Mutating a nanobody against a bacterial toxin

The target was a toxin, or possibly one domain of it, from an uncultured Thermomicrobiales bacterium. The starting binder, a nanobody of 118 residues, sat against one of its helices and the loop that follows. All structures and binding outcomes described here were computed, and none was measured in an assay.

Target sequence: MPVRNRRLILLPEAGRDVQAALHFTRERWGARQRSKYRSLLYDAMRGLIAYPELGPARDDLFPGCRSLPTGQHTVYYRITDAEIVVVRVLHRHQDAGELIRP

Starting nanobody: EVQLVESGGGLVQPGGSLRLSCTASGMKSRRSFWGWYRQAPGNQRELAATIFGRSYTNYADSVKGRFTISRDKNTVYLQMNSLKPEDTAVYYCHLVLLTSGEDVTGYWGQGTQVTVSS

Folding the sequences together gives this model.
Amino acid sequence: MPVRNRRLILLPEAGRDVQAALHFTRERWGARQRSKYRSLLYDAMRGLIAYPELGPARDDLFPGCRSLPTGQHTVYYRITDAEIVVVRVLHRHQDAGELIRP
Amino acid sequence: EVQLVESGGGLVQPGGSLRLSCTASGMKSRRSFWGWYRQAPGNQRELAATIFGRSYTNYADSVKGRFTISRDKNTVYLQMNSLKPEDTAVYYCHLVLLTSGEDVTGYWGQGTQVTVSS
């Protein structure tokens, strides 16, 4: 059965976050590990289409923010009627309060 | 056609344990999310636990530390420990297949009753 028909959207900064994470992974562990990690991140984000409220609420960062820990990163996103909007993808040791600004 | 079969429900005393399982038939090995939902009488169905891959798990606050979701091939398990009367519900297995593109396909099991009572 199809789930609710939302689209997955990465804002430009989230796209850059993913590219940086994949570049780091490739340099440290090679192309095979980069490919695996890319699949992990994108599959987790696509899972939000079916489970939009999977990530705990993080309204302290901005109204409607949710976070989904995935591997060594956390996906920060919000939900609209038509979209799952990924705002940032930050390493778990980065300070989200400093890096996610209104 | 993918079909889900749950098992492992039953009657248990408070503090007891149960292990639910859910097996997908007709499923090709594909990227997937698995979840356990539960629905108590008079309440809406709520998400209790999910697993992505082999080890990426998430839990509702109400079950953290007591429930463990795990997966082996096309079977997902929910180990439920320290059970409370509030855990009484029909538990539903949910499978989400990650197909190409943006669409995902979801499947529901028929549910298995868990009753926690003296």

Residues are numbered sequentially along each chain, without an antibody numbering scheme. The nanobody's three binding loops, CDR1, CDR2 and CDR3, initially met the target helix between Leu40 and Ala50. Just beyond the helix, the target's Tyr51 lay among the binder's Phe33, Tyr37, Leu47, Thr50, His94 and Val96. Each mutant was made from, and compared with, the best design up to that point, called the parent.

The binder bearing N58T in CDR2, with T99V and E102L in CDR3, was predicted to underperform the parent. Asn58 had rested on the target's Leu54, the Thr99 backbone had hydrogen-bonded to its Arg46, and Glu102 had grazed its Leu8 and Ile49. The mutant could not be placed reliably on the target, so the responsible mutation was unclear.

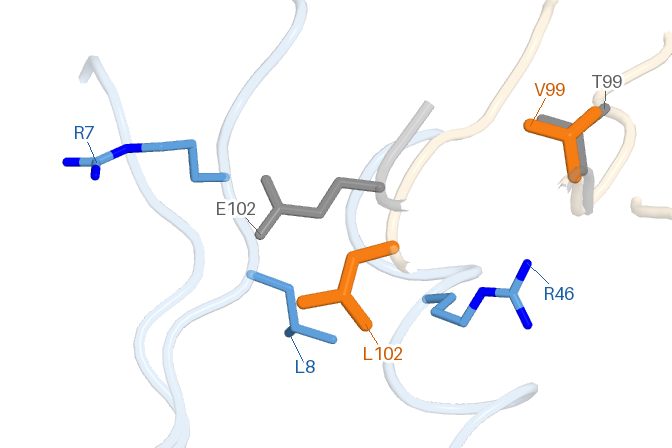
E102L and T99V near the target's Arg7, Leu8 and Arg46, with old side chains in gray, new ones in orange and target residues in blue. Here and below, any dashes link polar atoms that lie close in one sampled model; the description keeps to bonds found in a majority of the models.

For F33Y in CDR1 and V96W in CDR3, the computed consequence was worse binding. Phe33 and Val96 had both packed against the target's Tyr51 and the adjoining helix. No dependable pose emerged, perhaps because enlarging both side chains crowded that surface.

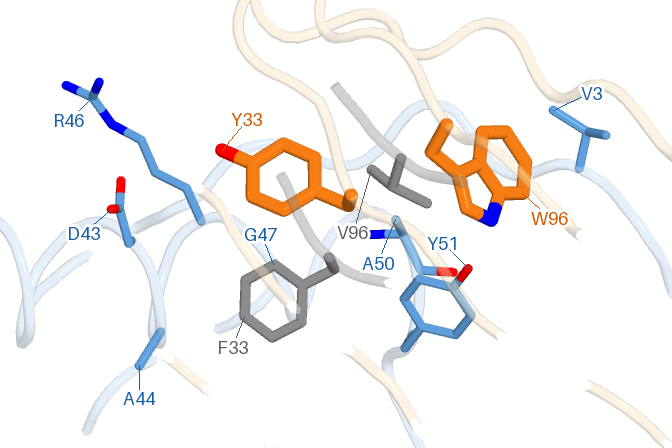
F33Y and V96W beside the target's Gly47, Ala50 and Tyr51.

F52Y in CDR2 and D103T in CDR3 likely disfavored complex formation. Phe52 had covered the target's Leu40, Asp43 and Ala44, while Asp103 had only brushed its Arg46. An added hydroxyl can be costly to bury, but the mutant's placement was too uncertain to support that explanation.

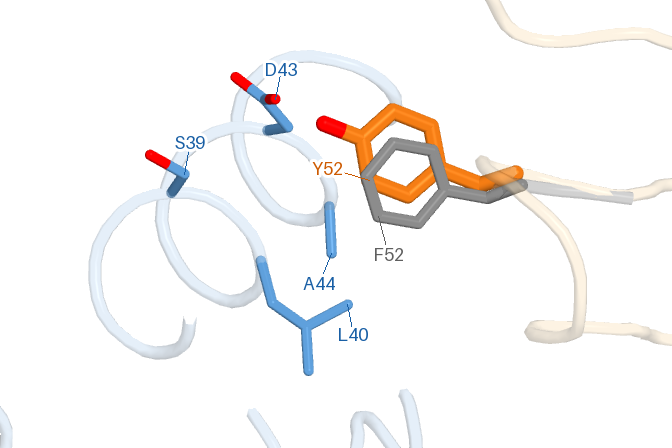
F52Y, laid onto the parent's pose, near the target's Leu40, Asp43 and Ala44.

Evaluated next, the CDR3 mutant D103H/G106W was predicted to bind more strongly than the parent. Both positions had contributed little contact. His103 now packed on the target's Arg7 and hydrogen-bonded to its Asn5 backbone, while Trp106 covered its Val3, Arg4, Asn5 and Ala50. The binder's Glu102 and Val104 also gained backbone hydrogen bonds, to the target's Leu8 and Asn5 respectively. Engaging this N-terminal segment probably explained the gain, and both mutations were carried forward.

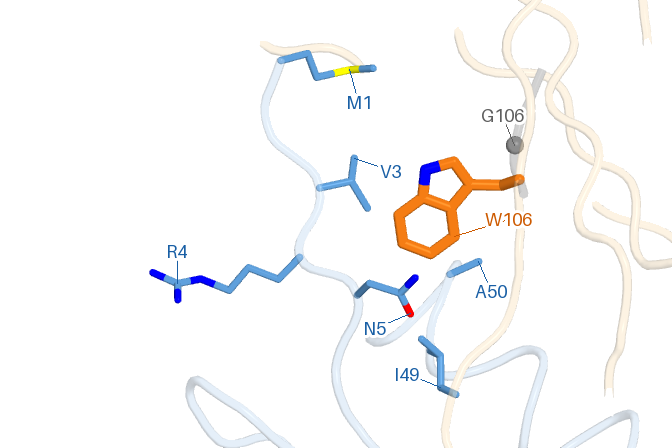
G106W beside the target's Val3, Arg4, Asn5 and Ala50.

E102G, in CDR3, greatly weakened the predicted affinity. Glu102 had packed on the target's Arg7 and paired backbone to backbone with its Leu8, whereas the mutant found no convincing pose. Glycine can make the same backbone bond, so in this parent the side chain, or the restraint it gave the loop, apparently mattered.

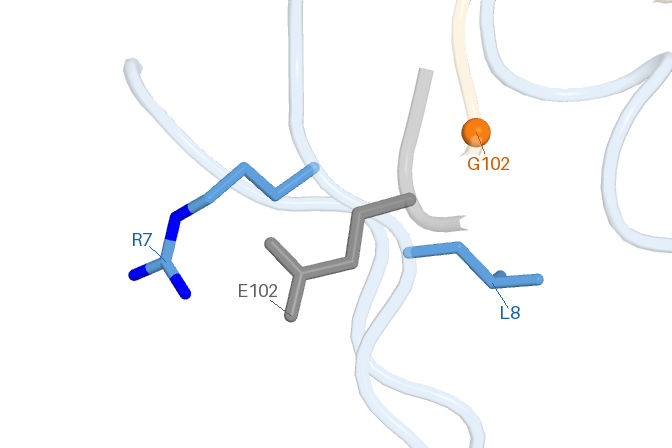
E102G near the target's Arg7 and Leu8.

The binder bearing G101L in CDR3 fared worse than the parent in the prediction. The Gly101 backbone had hydrogen-bonded to the target's Arg46, which leucine scarcely reached, and the backbone bonds from the binder's Glu102 and Val104 disappeared too. Glycine permits backbone angles that other residues resist, and the loop may have needed them.

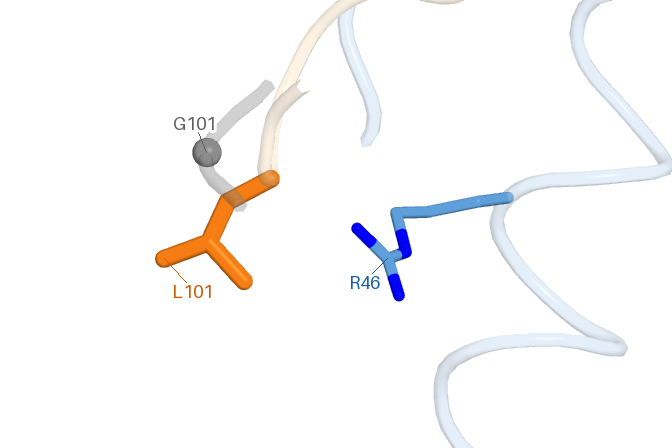
G101L near the target's Arg46.

With F33A in CDR1, N58Y in CDR2 and W106E in CDR3, computed binding improved greatly. The pose shifted. Ala33 kept the contact with the target's Tyr51 but gave up Gly47 and Leu54, and the binder's Phe52 moved onto Gly47 and Tyr51, plausibly using the vacated room. Tyr58 packed on the target's Leu54, as asparagine had. Glu106 covered less than tryptophan, touching the target's Pro2 and Val3, but hydrogen-bonded to the Val3 backbone. The gain came despite a lost salt bridge between the binder's Arg31 and the target's Asp43. All three mutations entered the new parent, their separate shares unresolved.

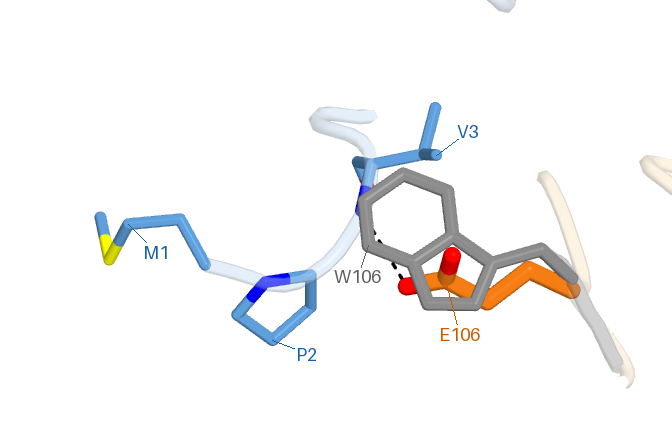
W106E near the target's Met1, Pro2 and Val3, with the old binder laid onto the new pose.

R31L in CDR1, S55P in CDR2 and H94D in CDR3 likely disfavored complex formation strongly. Leu31 removed a like-charge encounter with the target's Arg46, and Asp94 kept the hydrogen bond to its Tyr51 while forming a salt bridge with its Arg4. However, Ser55 had bonded to the target's Asp43 through both backbone and side chain, and proline has neither an amide hydrogen nor a hydroxyl. The pose shifted and neighboring CDR2 contacts were lost, which may have outweighed the better charge pairing.

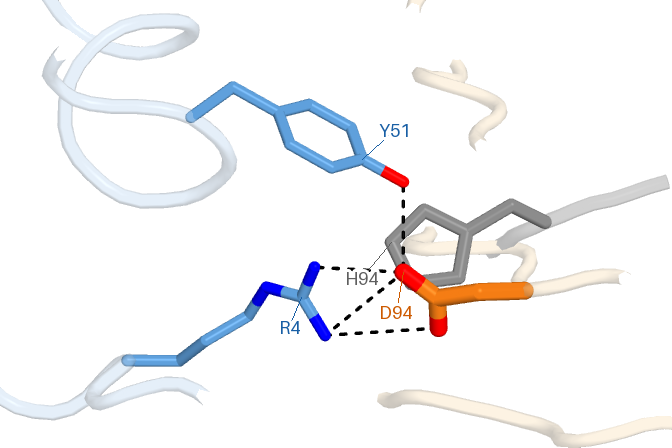
H94D beside the target's Arg4 and Tyr51.

On evaluation, the mutant with G35P in CDR1, F52A in CDR2 and E102N in CDR3 was expected to bind far more weakly than the parent. Pro35 lost glycine's backbone hydrogen bond to the target's Tyr51. Ala52 hardly reached the surface from Asp43 to Leu54 that phenylalanine had covered. Asn102 packed on the target's Arg7 in place of a backbone bond to its Asn5. The losses around Tyr51 seemed the likeliest cause.

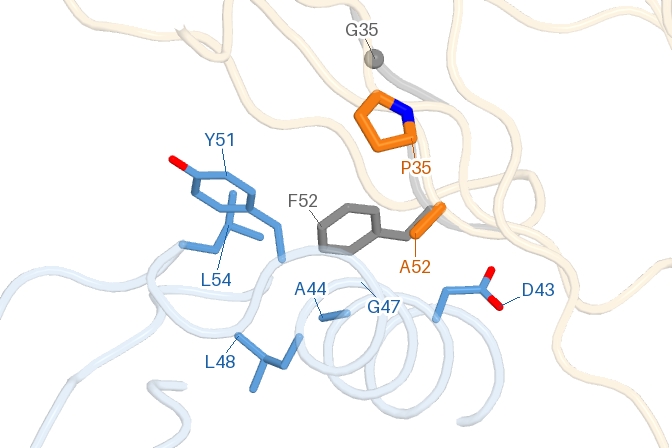
F52A and G35P near the target's Asp43, Gly47 and Tyr51.

R31V in CDR1, G53L in CDR2 and E102K in CDR3 sharply lowered the modelled affinity. Val31 left the target's Arg46, and Lys102 lost the backbone bond to its Asn5. Leu53 pressed on the target's Asp43 and Ala44, where glycine had made little contact. That bulk may have displaced the binder, since the pose shifted and the backbone bonds from its Gly35 and Arg54 were lost.

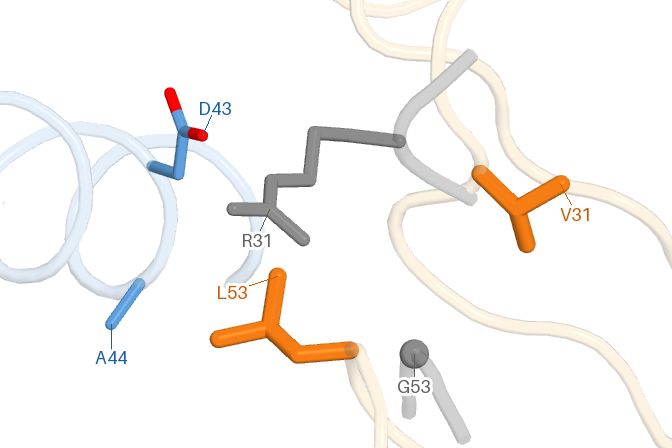
G53L and R31V near the target's Asp43 and Ala44, with the old binder laid onto the new pose.

The binder bearing E102G, now made in the newer parent, was predicted to perform about like that parent. Gly102 exchanged a backbone bond to the target's Asn5 for one to its Arg6, and the binder's His103 took up contact with Asn5. A mutation that had been very costly was thus tolerated, apparently because the loop had an alternative grip in this pose. It was not retained.

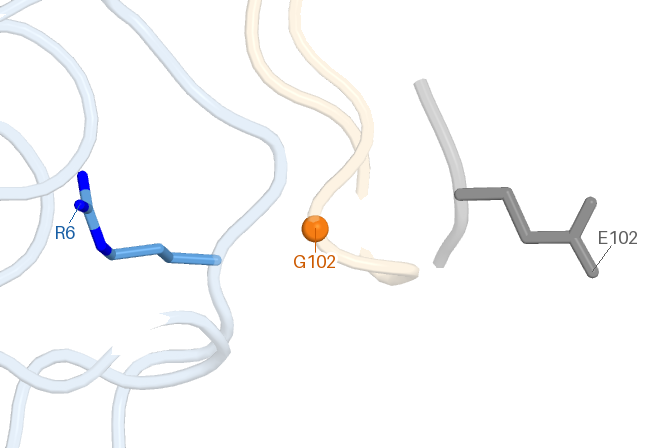
E102G near the target's Arg6, with the old binder laid onto the new pose.

For F52K in CDR2 and L98Y in CDR3, the prediction was much worse binding. Phe52 had lain across the target helix, and Leu98 against the target's Ile49. The mutant had no trustworthy pose, though a charged lysine would plausibly be a poor substitute for a ring on that largely nonpolar patch.

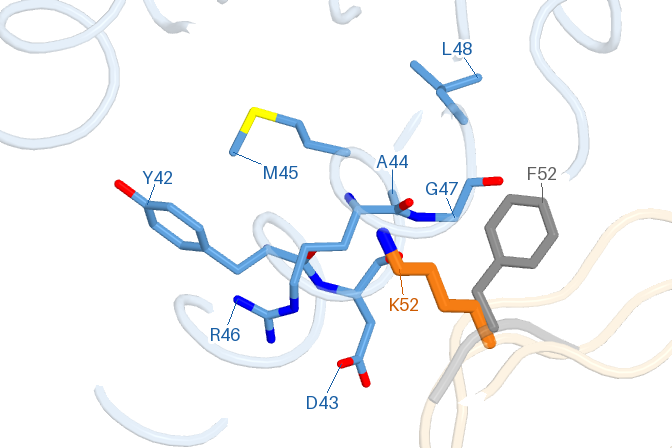
F52K, laid onto the parent's pose, near the target's Asp43, Ala44 and Gly47.

G101F in CDR3 likely hindered complex formation severely. Neither residue touched the target consistently in this pose, so contacts did not explain the result. Together with G101L, it suggested that the loop's shape depended on glycine.

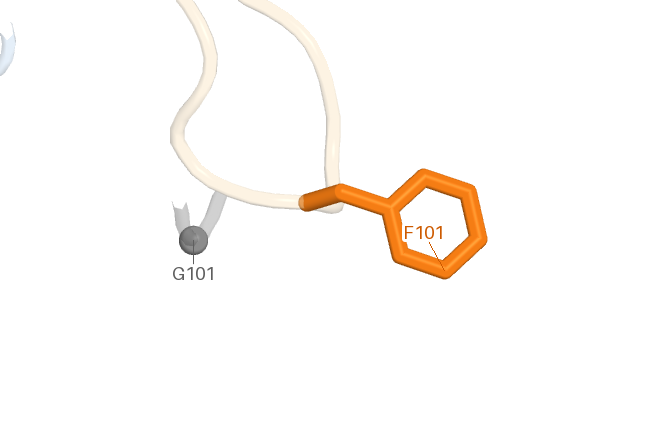
G101F, with no target residue close enough to be drawn.

The next mutant evaluated, with F52V and S55P in CDR2 and V104P in CDR3, bound far more weakly in the model. Val52 only skimmed the surface that phenylalanine had covered, and Pro55 again lost serine's bonds to the target's Asp43. Pro104 still packed on the target's Val3 and Asn5 and added Ile49, but lost the backbone bond to Asn5. Any of these losses could have contributed.

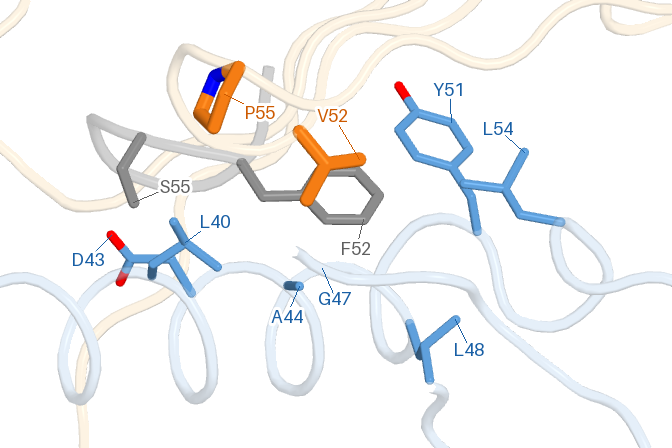
F52V and S55P beside the target's Leu40, Asp43, Ala44 and Tyr51.

F52P and R54S in CDR2, with L98Y in CDR3, weakened the expected affinity. Ser54 kept the backbone bond to the target's Asp43 and added a side-chain bond, while Tyr98 stayed on its Ile49 and bonded to its Arg46 backbone. Pro52, however, retained only Gly47 from phenylalanine's broad footprint. The new polar contacts apparently could not replace the lost packing.

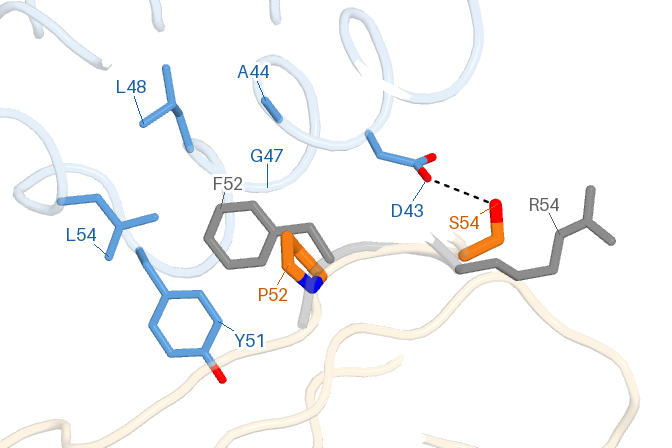
F52P and R54S near the target's Asp43, Gly47 and Tyr51.

The binder bearing Y56L in CDR2 was predicted to outperform the parent. Leucine kept tyrosine's packing on the target's Leu40, Asp43 and Ala44 but released the strand from Leu68 to Thr70. The binder's Tyr58 took over there, packing on Leu68 and hydrogen-bonding to Thr70 and the Pro69 backbone. The smaller side chain seemingly made room for its neighbor, outweighing the loss of backbone bonds from the binder's Arg54 and Ser55 to Asp43. This mutant became the parent.

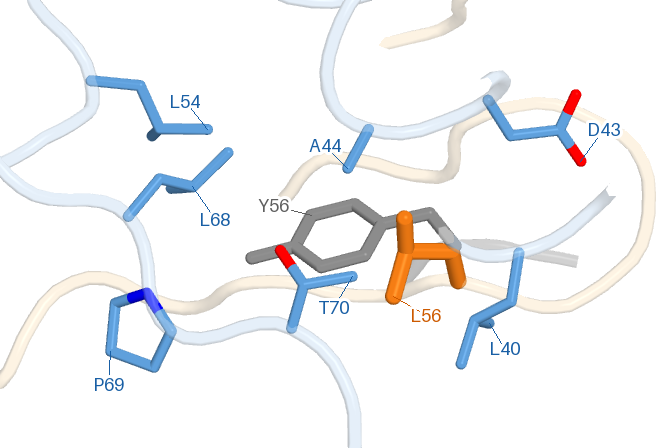
Y56L beside the target's Leu40, Asp43, Ala44 and Leu68 to Thr70.

With R31I in CDR1, Y58F in CDR2 and L98E in CDR3, computed binding worsened markedly. Ile31 left the target's Arg46, and Glu98 traded packing on Arg46 and Ile49 for a salt bridge to Arg46. Phe58 still covered the target's Leu54 and Leu68 but, lacking a hydroxyl, lost the bonds to Pro69 and Thr70. This suggested a role for the hydroxyl without isolating it.

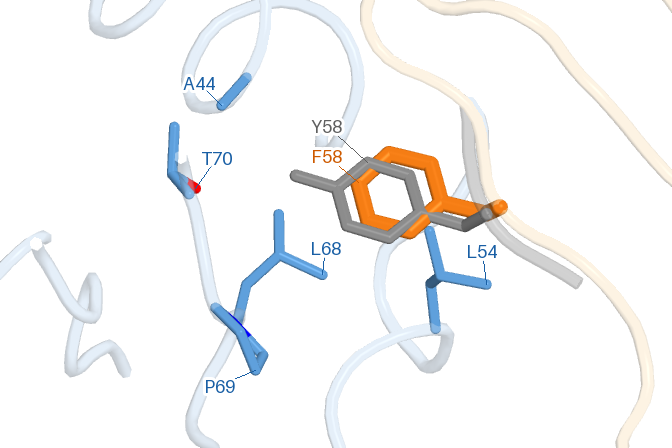
Y58F beside the target's Leu54, Leu68, Pro69 and Thr70.

E106W in CDR3 likely disfavored complex formation strongly. The restored tryptophan packed on the target's Val3 and Ala50, but glutamate's hydrogen bond to the Val3 backbone vanished, as did the binder's Val96 contact with Val3. Although tryptophan had accompanied an earlier gain when it replaced glycine, this single mutation favored glutamate, whose charge may also suit the arginine-rich N-terminus.

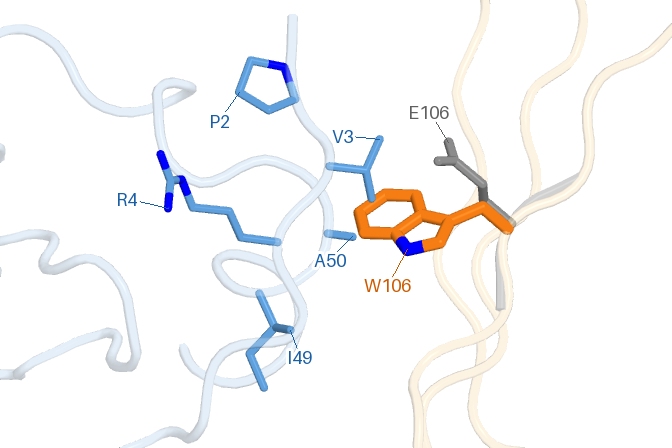
E106W near the target's Pro2, Val3 and Ala50.

When W34E in CDR1 and T50I in CDR2 were evaluated, predicted binding was far weaker than the parent's. Position 34 made only glancing contact with the target's Tyr51 either way, and Ile50 added the target's Leu54 to threonine's contact with Tyr51. Yet the binder's Gly35 and Leu47 both lost hold of Tyr51. Removing a large tryptophan may have unsettled CDR1, or isoleucine may have crowded the site.

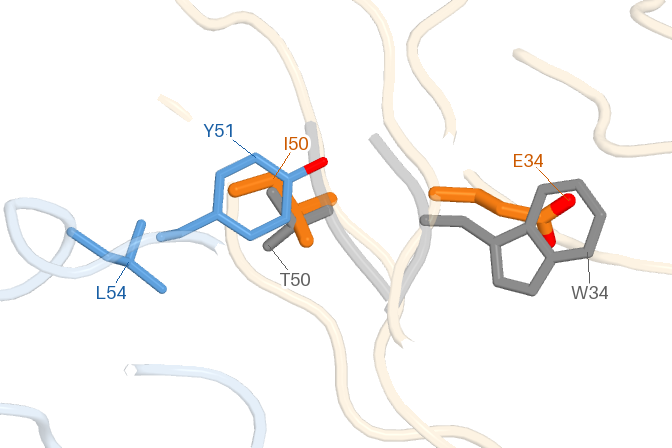
T50I and W34E near the target's Tyr51 and Leu54.

The best design overall was therefore the Y56L mutant, which differed from the start by F33A, Y56L, N58Y, D103H and G106E. It was predicted to bind far better than the starting nanobody, with a confidently modelled interface.

Final nanobody: EVQLVESGGGLVQPGGSLRLSCTASGMKSRRSAWGWYRQAPGNQRELAATIFGRSLTYYADSVKGRFTISRDKNTVYLQMNSLKPEDTAVYYCHLVLLTSGEHVTEYWGQGTQVTVSS

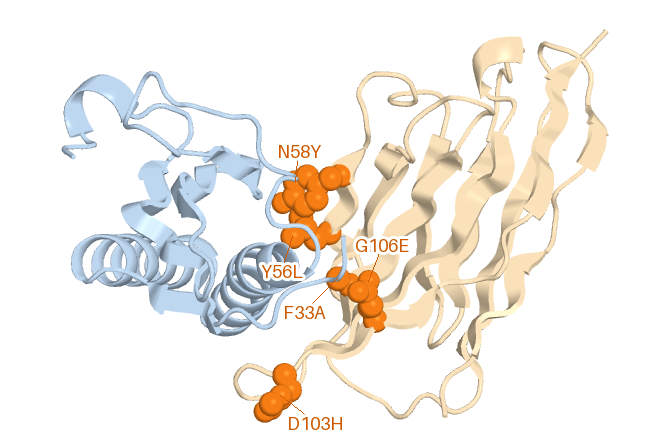
The final complex, with the target in pale blue, the binder in pale orange and side chains that differ from the start as orange spheres.

The predictions favored a binder that enclosed the target's Tyr51, with hydrogen bonds from His94 and the Gly35 backbone and packing from Tyr37, Leu47 and Thr50. Along the helix, they favored a small residue at binder position 33, a broad nonpolar ring at 52, leucine at 56 and nonpolar side chains at 96 and 98. At 58, tyrosine offered both a ring for the target's Leu54 and Leu68 and a hydroxyl for its Pro69 and Thr70. At the target's N-terminus, the preferred CDR3 used the Val104 backbone to bond to Asn5 and glutamate at 106 to bond to Val3.

The clearest things to avoid, each tested alone, were bulk at binder position 101 and, in the final pose, tryptophan or tyrosine in place of Glu106 or Leu56 respectively. Replacing Phe52 or Arg31, or putting proline where a backbone hydrogen bond was made, also accompanied predicted losses, though always alongside other mutations. New salt bridges did not rescue mutants that gave up established packing and hydrogen bonds.